# Antibody Fv variants against lysine biosynthesis protein LysW

Target, LysW from Chloroflexota: MAKGYCPECDVTINLGKSPRKRQRVTCFKCGSQLEVVELSPIRLDWAYDDDPGVGIDDEFDREQSEY

Starting Fv: VH: EVQLVESGAEVKKPGSSVKVSCKASGDTFDNYSISWVRQAPGQGLEWMGGIIPIFGTANYAQKFQGRVTITADESTSTAYMELSSLRSEDTAVYYCARDWLEFEGNQLGYGALDVWGQGTTVTVSS VL: QSALTQPASVSGSLGQSVTISCTGSSSNIGGYGYVSWYQQHPGKAPNLMIYDDDRSSGVSNRFSGSKSGNTASLTISGLQAEDEADYYCSSYTSSGILVFGGGTKLTVL

A model of the two together, with the target as the first chain:
């Protein structure tokens, strides 16, 4: 079980069996927009509004591409 | 240590309603859904419905839609299940159980029922 | 009826292994949902044993879970007398409905 902690409210966030670096999640307790910044160990940090990559196509395809 | 403690046994007449409570001790509902599962004598487990308390939304098995209401009170860490229009076949043990929430990608989903209440016996007899 | 099919009973001798099957469809086991396994002794609440292939805390490594296609399996090795119980599989549908199998009574001979 992959677990991280919200940096804002410290609640446990379960990331399931296949967490990915740069995965975006919303803290269900405080609403903070977070991302996975480390996998070993799991670490969550606040997500940036800007995505510096060319990732618009990646977001469009994300359900199909395992990002 | 988390425990779920249910309200006491009930004896009811057909046509009435029953409301069972489920209080979480040692933790809060923040990361969990609460499910209600019943088991008639000698029978298997039957999911009735569940609620994610922080969202306040409940989901029901089709069989119970219209007869069951599941609610939660975050301030007391207590969930409730009310079953109306009781009949003899509703005689069962009623369990509450919590399920952790987990992400699959960016979508929130369910884990498994990792903590169970002790069960509440409801007997419906004329 | 249950959307998850389990055998009504299985048996095995002390020290042997048994496998309990749980067959569903692409809308549950064959899809994105994980299968969980619960043990229930008479008069007691169920206990979570397995989530997908992960053992719940305190569960013996004699218990293992696996899945292939629409069928999940619980394998119990080195059978002991306390393994005699009812076993249920479960899976969530994509719409958040939890489904249990009909249950399997394990008898240890």
């Amino acid at each position: 079980m992959a677990k991280g902690y919200c940096p804002e409210c410290d609640v446990t966030i379960n990331l399931g069996k296949s967490p990915r670096k740069r995965q975006r999640v919303t803290c269900f307790k405080c609403g903070s927009q977070l991302e996975v910044v480390e996998l070993s160990p799991i670490r969550l940090d606040w997500a940036y509004d800007d995505d510096p990559g060319v990732g618009i196509d990646d977001e469009f395809d994300r359900e199909q591409s395992e990002y | 240590e988390v425990q779920l403690v249910e309200s006491g046994a009930e004896v009811k007449k057909p046509g009435s309603s029953v409301k069972v409570s489920c209080k979480a001790s040692g933790d809060t509902f923040d990361n969990y859904s609460i499910s209600w599962v019943r088991q008639a004598p000698g029978q298997g487990l039957e999911w009735m419905g569940g609620i994610i308390p922080i969202f306040g939304t409940a989901n029901y098995a089709q069989k119970f839609q219209g007869r069951v209401t599941i609610t939660a009170d975050e301030s007391t860490s207590t969930a409730y299940m009310e079953l109306s229009s009781l009949r003899s076949e509703d005689t069962a043990v009623y369990y509450c159980a919590r399920d952790w929430l987990e992400f699959e990608g960016n979508q929130l989903g369910y884990g498994a029922l990792d903590v169970w209440g002790q069960g509440t016996t409801v007997t419906v007899s004329s | 009826q249950s959307a998850l099919t389990q055998p009504a009973s299985v048996s095995g001798s002390l020290g042997q292994s048994v496998t309990i099957s749980c067959t569903g469809s692409s809308s549950n086991i064959g899809g994105y949902g994980y299968v969980s396994w619960y043990q229930q002794h008479p008069g007691k609440a169920p206990n979570l044993m397995i989530y997908d292939d992960d053992r719940s805390s305190g569960v013996s490594n004699r218990f293992s879970g696996s899945k292939s296609g629409n069928t999940a399996s619980l394998t119990i090795s080195g059978l002991q007398a306390e393994d005699e119980a009812d076993y249920y599989c479960s899976s969530y549908t994509s719409s958040g409905i939890l489904v249990f199998g009909g249950g399997t009574k394990l008898t240890v001979l």

Residues are numbered sequentially along each chain, and antibody residues are marked heavy or light. All structures and binding effects were computed, so however reasonable they seem, they remain unmeasured predictions.

In the starting model, heavy CDR3 lay against the target's strands. Heavy Phe103 rested on target Ile13 and Val25 and shared a backbone hydrogen bond with target Asn14. Heavy Asn31, Ile54 and Phe55 gathered around target Phe28, while heavy Asp30 formed a salt bridge with target Lys29. The light chain engaged target Lys17 through light Tyr34 and salt bridges from light Asp52, Asp53 and Asp54. Each design was compared with its parent, the best sequence up to that point.

(1) Heavy tryptophan 100 to glutamate, with light tyrosine 34 to aspartate, left predicted affinity about the same. Heavy Glu100 stayed against target Asn14 and exchanged contact with target Met1 for a salt bridge to target Lys3. Light Asp34 lost the tyrosine's contact with target Lys17, and heavy Leu101 lost its backbone hydrogen bond to target Asn14. Gains and losses may have cancelled, and the parent was retained.

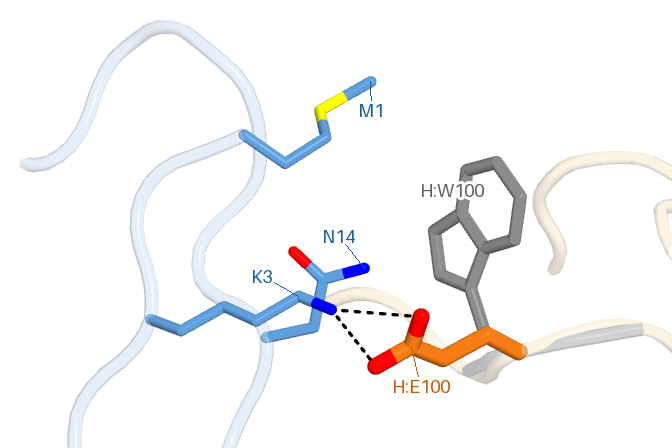
Heavy tryptophan 100 to glutamate, with the old side chain gray, the new one orange, and target Met1, Lys3 and Asn14 blue. Here and below, any dashes link polar atoms that lie close in one sampled model; the description keeps to bonds found in a majority of the models.

(2) Heavy isoleucine 54 to leucine and heavy asparagine 106 to histidine gave a large predicted loss. In the parent, heavy Ile54 lay against target Phe28 and Lys29, whereas heavy Asn106 only grazed target Gln23 and Arg24. Leucine's different branching may have fitted poorly, but the complex could not be modelled reliably and neither substitution was isolated.

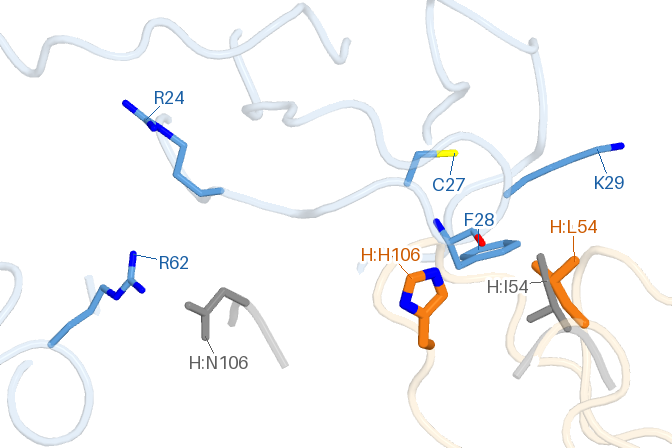
Heavy isoleucine 54 to leucine and asparagine 106 to histidine, overlaid on the parent's pose near target Arg24, Phe28 and Lys29.

(3) Heavy asparagine 31 to aspartate and heavy asparagine 106 to aspartate were together expected to enhance affinity. Heavy Asp31 remained on target Phe28 but lost a hydrogen bond to the backbone of target Thr12, and heavy Asp106 only brushed target Arg24 and Val25. These contacts did not explain the gain, although added negative charge may have suited a site bearing target Arg24 and Lys29. Both substitutions were carried forward.

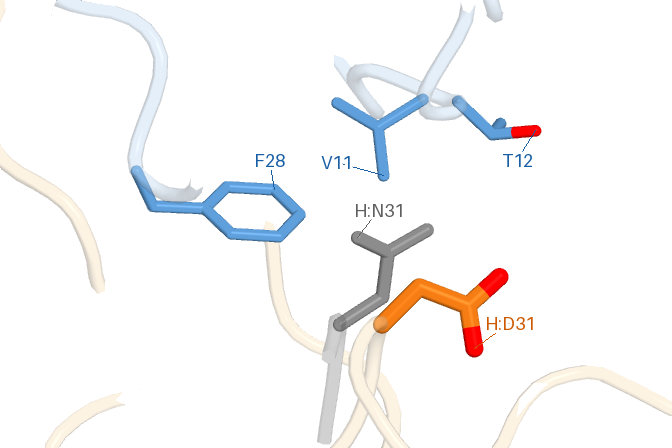
Heavy asparagine 31 to aspartate, with target Val11, Thr12 and Phe28.

(4) Heavy phenylalanine 103 to tyrosine made little difference to computed binding. The ring kept its earlier contacts, reached target Leu15 and Phe28, and added hydrogen bonds to the backbone of target Thr26 and Phe28. Heavy Leu101 also met target Phe28. The cost of removing water from the hydroxyl may have offset these additions, and the substitution was not kept.

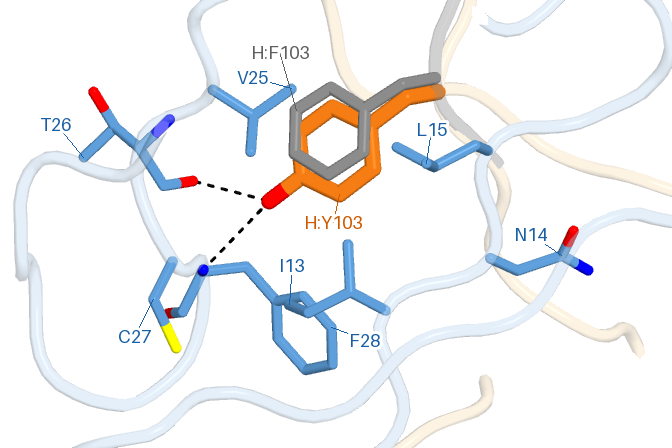
Heavy phenylalanine 103 to tyrosine, among target Ile13, Leu15, Val25, Thr26 and Phe28.

(5) With light tyrosine 34 to tryptophan, predicted affinity was lower. Tyrosine had rested against target Lys17, but tryptophan made only glancing contact, and heavy Glu102 came away from target Gly16. The larger ring probably sat less well beside the lysine.

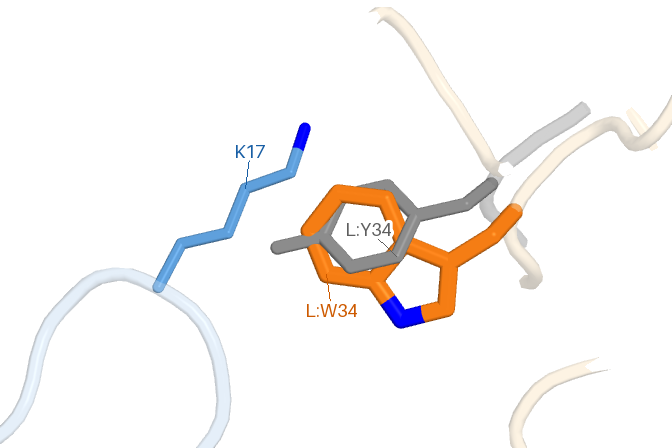
Light tyrosine 34 to tryptophan, beside target Lys17.

(6) Light tyrosine 34 to aspartate, this time alone, was expected to reduce affinity. Despite its complementary charge, the aspartate made no lasting contact with target Lys17. Packing was also lost between light Asp52 and that lysine, and between heavy Asp31 and target Phe28. A short carboxylate apparently could not replace the ring. Heavy Glu100 may therefore have compensated in design 1, although the parents differed.

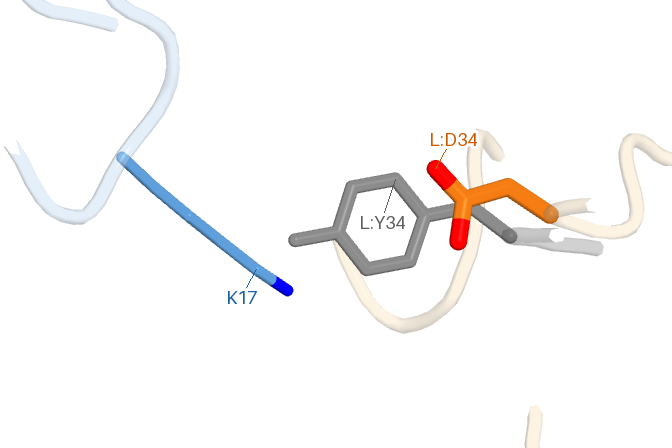
Light tyrosine 34 to aspartate, beside target Lys17.

(7) After heavy glycine 105 to leucine and light aspartate 53 to phenylalanine, computed binding went down sharply. No dependable binding arrangement emerged. In the parent, heavy Gly105 made a backbone hydrogen bond to target Gln23, and light Asp53 paired with target Lys17. Crowding of the loop, removal of the charge, or both could have been responsible.

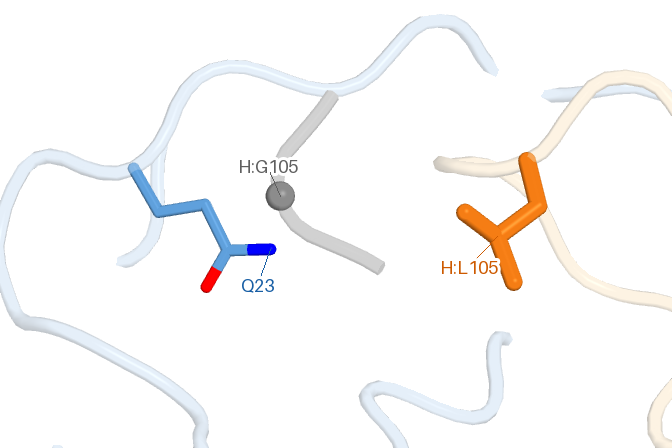
Heavy glycine 105 to leucine, overlaid on the parent's pose near target Gln23.

(8) Heavy phenylalanine 55 to arginine, combined with heavy tryptophan 100 to glutamate, made predicted affinity much lower. The original rings had covered target Phe28 and Met1, respectively, and the variant's placement was uncertain. Since heavy Glu100 had been tolerated in design 1, suspicion fell more on the arginine, which replaced an aromatic contact with a positive charge near target Lys29. It was not tested alone.

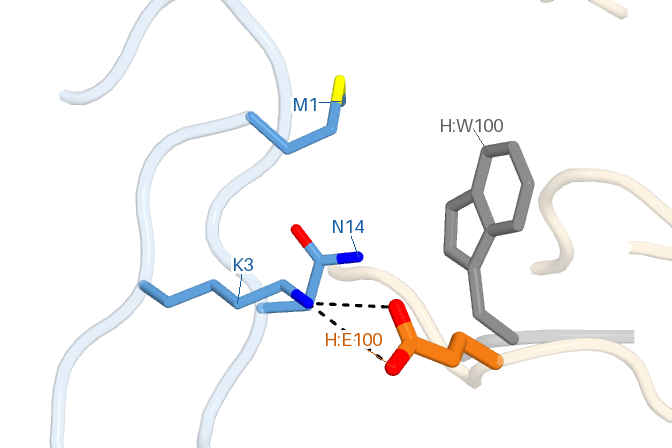
Heavy tryptophan 100 to glutamate, with target Met1, Lys3 and Asn14.

(9) Heavy phenylalanine 103 to alanine and heavy leucine 108 to phenylalanine produced a large predicted loss. The model was too uncertain to assign new contacts. A methyl group was unlikely to fill the ring's place on target Ile13 and Val25, but heavy Leu108 had also contacted target Phe28, and this design could not separate the two effects.

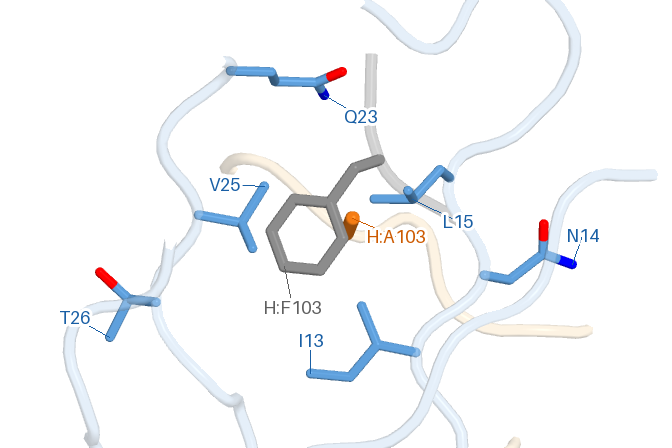
Heavy phenylalanine 103 to alanine, overlaid on the parent's pose near target Ile13, Asn14 and Val25.

(10) Heavy isoleucine 54 to valine and heavy tryptophan 100 to serine were expected to reduce affinity greatly. In this parent, heavy Ile54 lay on target Lys29 and heavy Trp100 on target Met1. The variant could not be placed with confidence. Both substitutions removed nonpolar surface, a plausible cause, though the share of each was unknown.

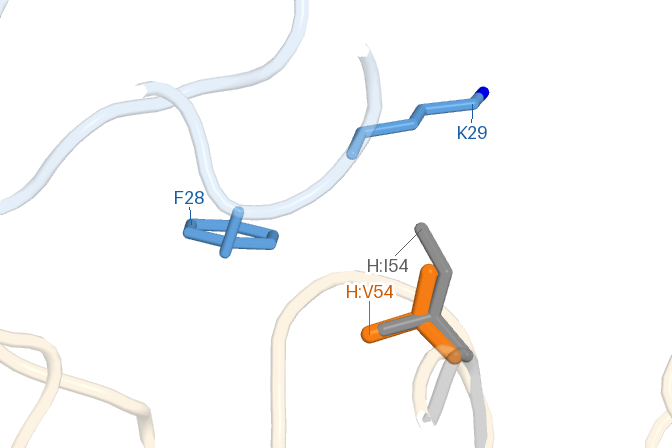
Heavy isoleucine 54 to valine, overlaid on the parent's pose near target Phe28 and Lys29.

(11) With heavy aspartate 106 to glutamate, predicted affinity was essentially unchanged. The longer side chain settled against target Arg24, which aspartate had only skimmed. Their shared charge may have mattered more than reach, and aspartate was retained.

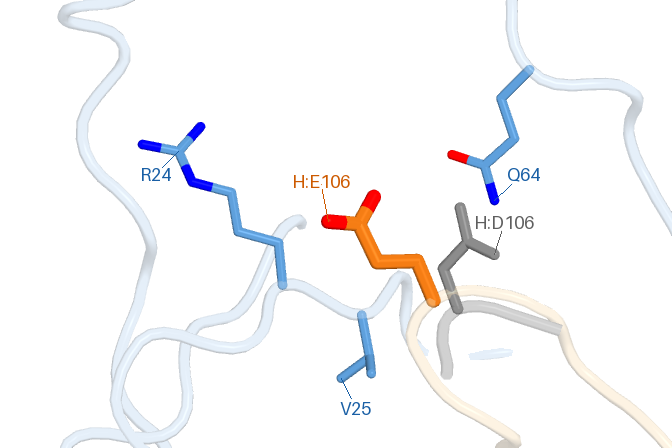
Heavy aspartate 106 to glutamate, with target Arg24, Val25 and Gln64.

(12) Heavy phenylalanine 103 to leucine sent computed binding steeply down. No reliable complex was obtained. Leucine preserved hydrophobicity but lacked the broad, flat ring that had covered target Ile13 and Val25. Together with the tolerance of tyrosine and the loss in the alanine-containing design, this suggested a need for an aromatic side chain.

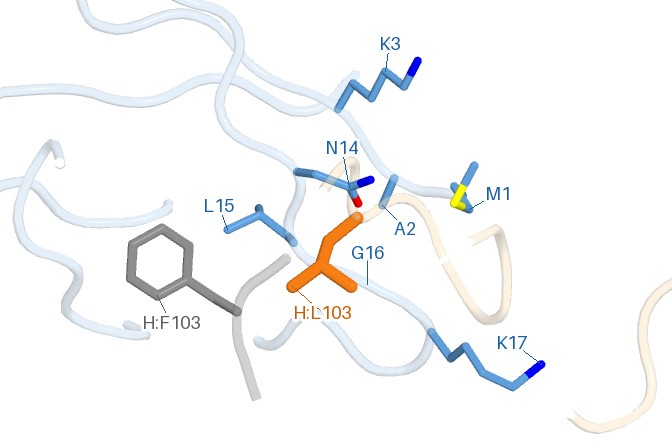
Heavy phenylalanine 103 to leucine, overlaid on the parent's pose with target Asn14, Leu15 and Gly16.

(13) Heavy aspartate 31 to glycine brought a predicted gain. Aspartate had leaned on target Phe28, whereas glycine hardly reached it, so the contacts offered no explanation. Greater backbone freedom or relief of crowding was possible. This design became the parent.

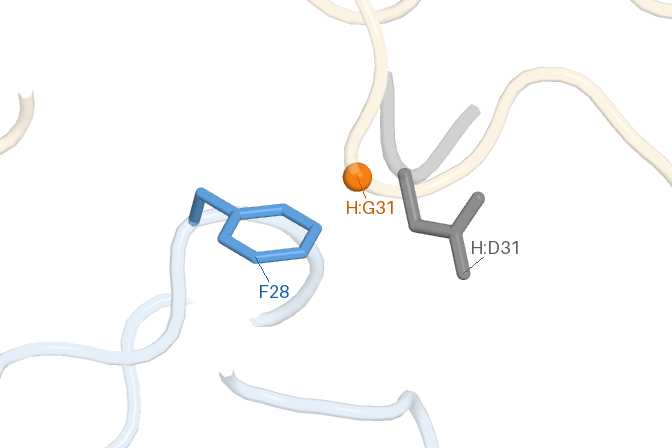
Heavy aspartate 31 to glycine beside target Phe28, with the earlier Fv overlaid on the variant's pose.

(14) For heavy tryptophan 100 to serine with light aspartate 54 to tyrosine, predicted affinity was far lower. The substitutions removed the ring that met target Met1 and one of the carboxylates paired with target Lys17, and the binding geometry was unresolved. Both designs containing heavy Ser100 fared poorly, but each carried a second substitution.

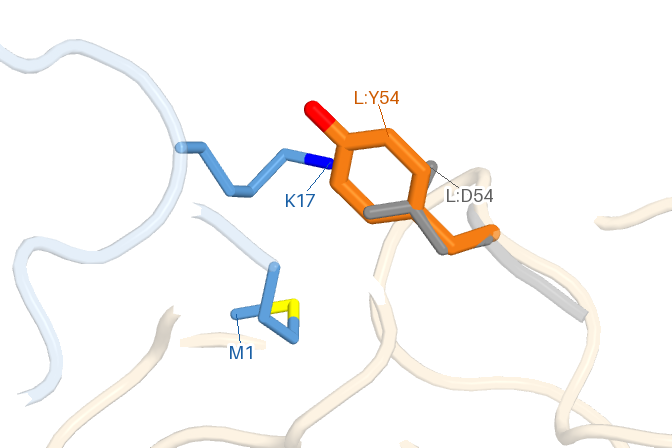
Light aspartate 54 to tyrosine, overlaid on the parent's pose near target Met1 and Lys17.

(15) With heavy leucine 108 to phenylalanine alone, computed binding went up markedly. Leucine had only grazed target Phe28 in this parent, and phenylalanine had no persistent target contact, but the Fv shifted. Heavy Asp30 and Phe103 gained contact with target Phe28, and heavy Glu104 with target Gln23. Heavy Glu102 left target Asn14, heavy Phe103 left target Val25, and heavy Gly105 lost its hydrogen bond to target Gln23. The new ring may have acted indirectly by reshaping the loop. It was kept, and the result pointed to heavy Ala103 as the likelier liability in design 9.

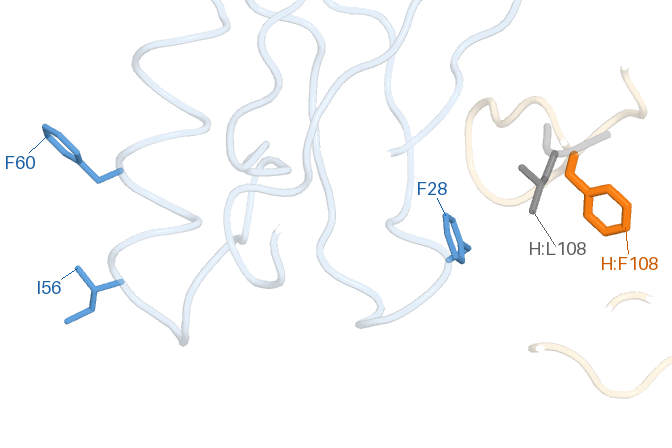
Heavy leucine 108 to phenylalanine, with target Phe28, Ile56 and Phe60.

Design 15 was the best overall, with much higher predicted affinity than the start. It carried heavy asparagine 31 to glycine, heavy asparagine 106 to aspartate and heavy leucine 108 to phenylalanine.

Final Fv: VH: EVQLVESGAEVKKPGSSVKVSCKASGDTFDGYSISWVRQAPGQGLEWMGGIIPIFGTANYAQKFQGRVTITADESTSTAYMELSSLRSEDTAVYYCARDWLEFEGDQFGYGALDVWGQGTTVTVSS VL: QSALTQPASVSGSLGQSVTISCTGSSSNIGGYGYVSWYQQHPGKAPNLMIYDDDRSSGVSNRFSGSKSGNTASLTISGLQAEDEADYYCSSYTSSGILVFGGGTKLTVL

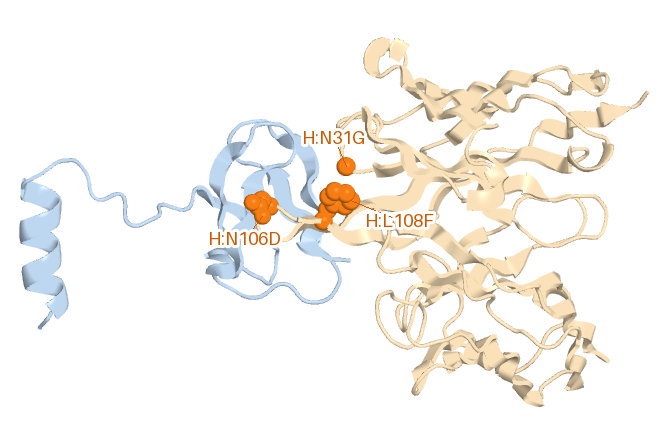
The final complex, with the target pale blue, the Fv pale orange, and side chains differing from the start as orange spheres.

Overall, the predictions favored an aromatic residue at heavy 103, against target Ile13 and Phe28 and with its backbone bonded to target Asn14. Nonpolar heavy Ile54 and Phe55 added cover for target Phe28, and heavy Trp100 covered target Met1. Acidic residues met the target's lysines: heavy Asp30 at target Lys29, and light Asp52, Asp53 and Asp54 at target Lys17, flanked by light Tyr34 and Tyr51. Heavy Gly105 shared backbone hydrogen bonds with target Arg24 and Thr26.

The predicted gains came from the margins of this interface, favoring glycine at heavy 31, phenylalanine at heavy 108 and, less certainly, an acid at heavy 106. The predictions argued against leucine at heavy 103 and against tryptophan or aspartate at light 34. On the weaker evidence of paired substitutions, they also disfavored altering heavy Ile54, introducing arginine at heavy 55, serine at heavy 100 or bulk at heavy 105, and replacing the light-chain aspartates with aromatic residues.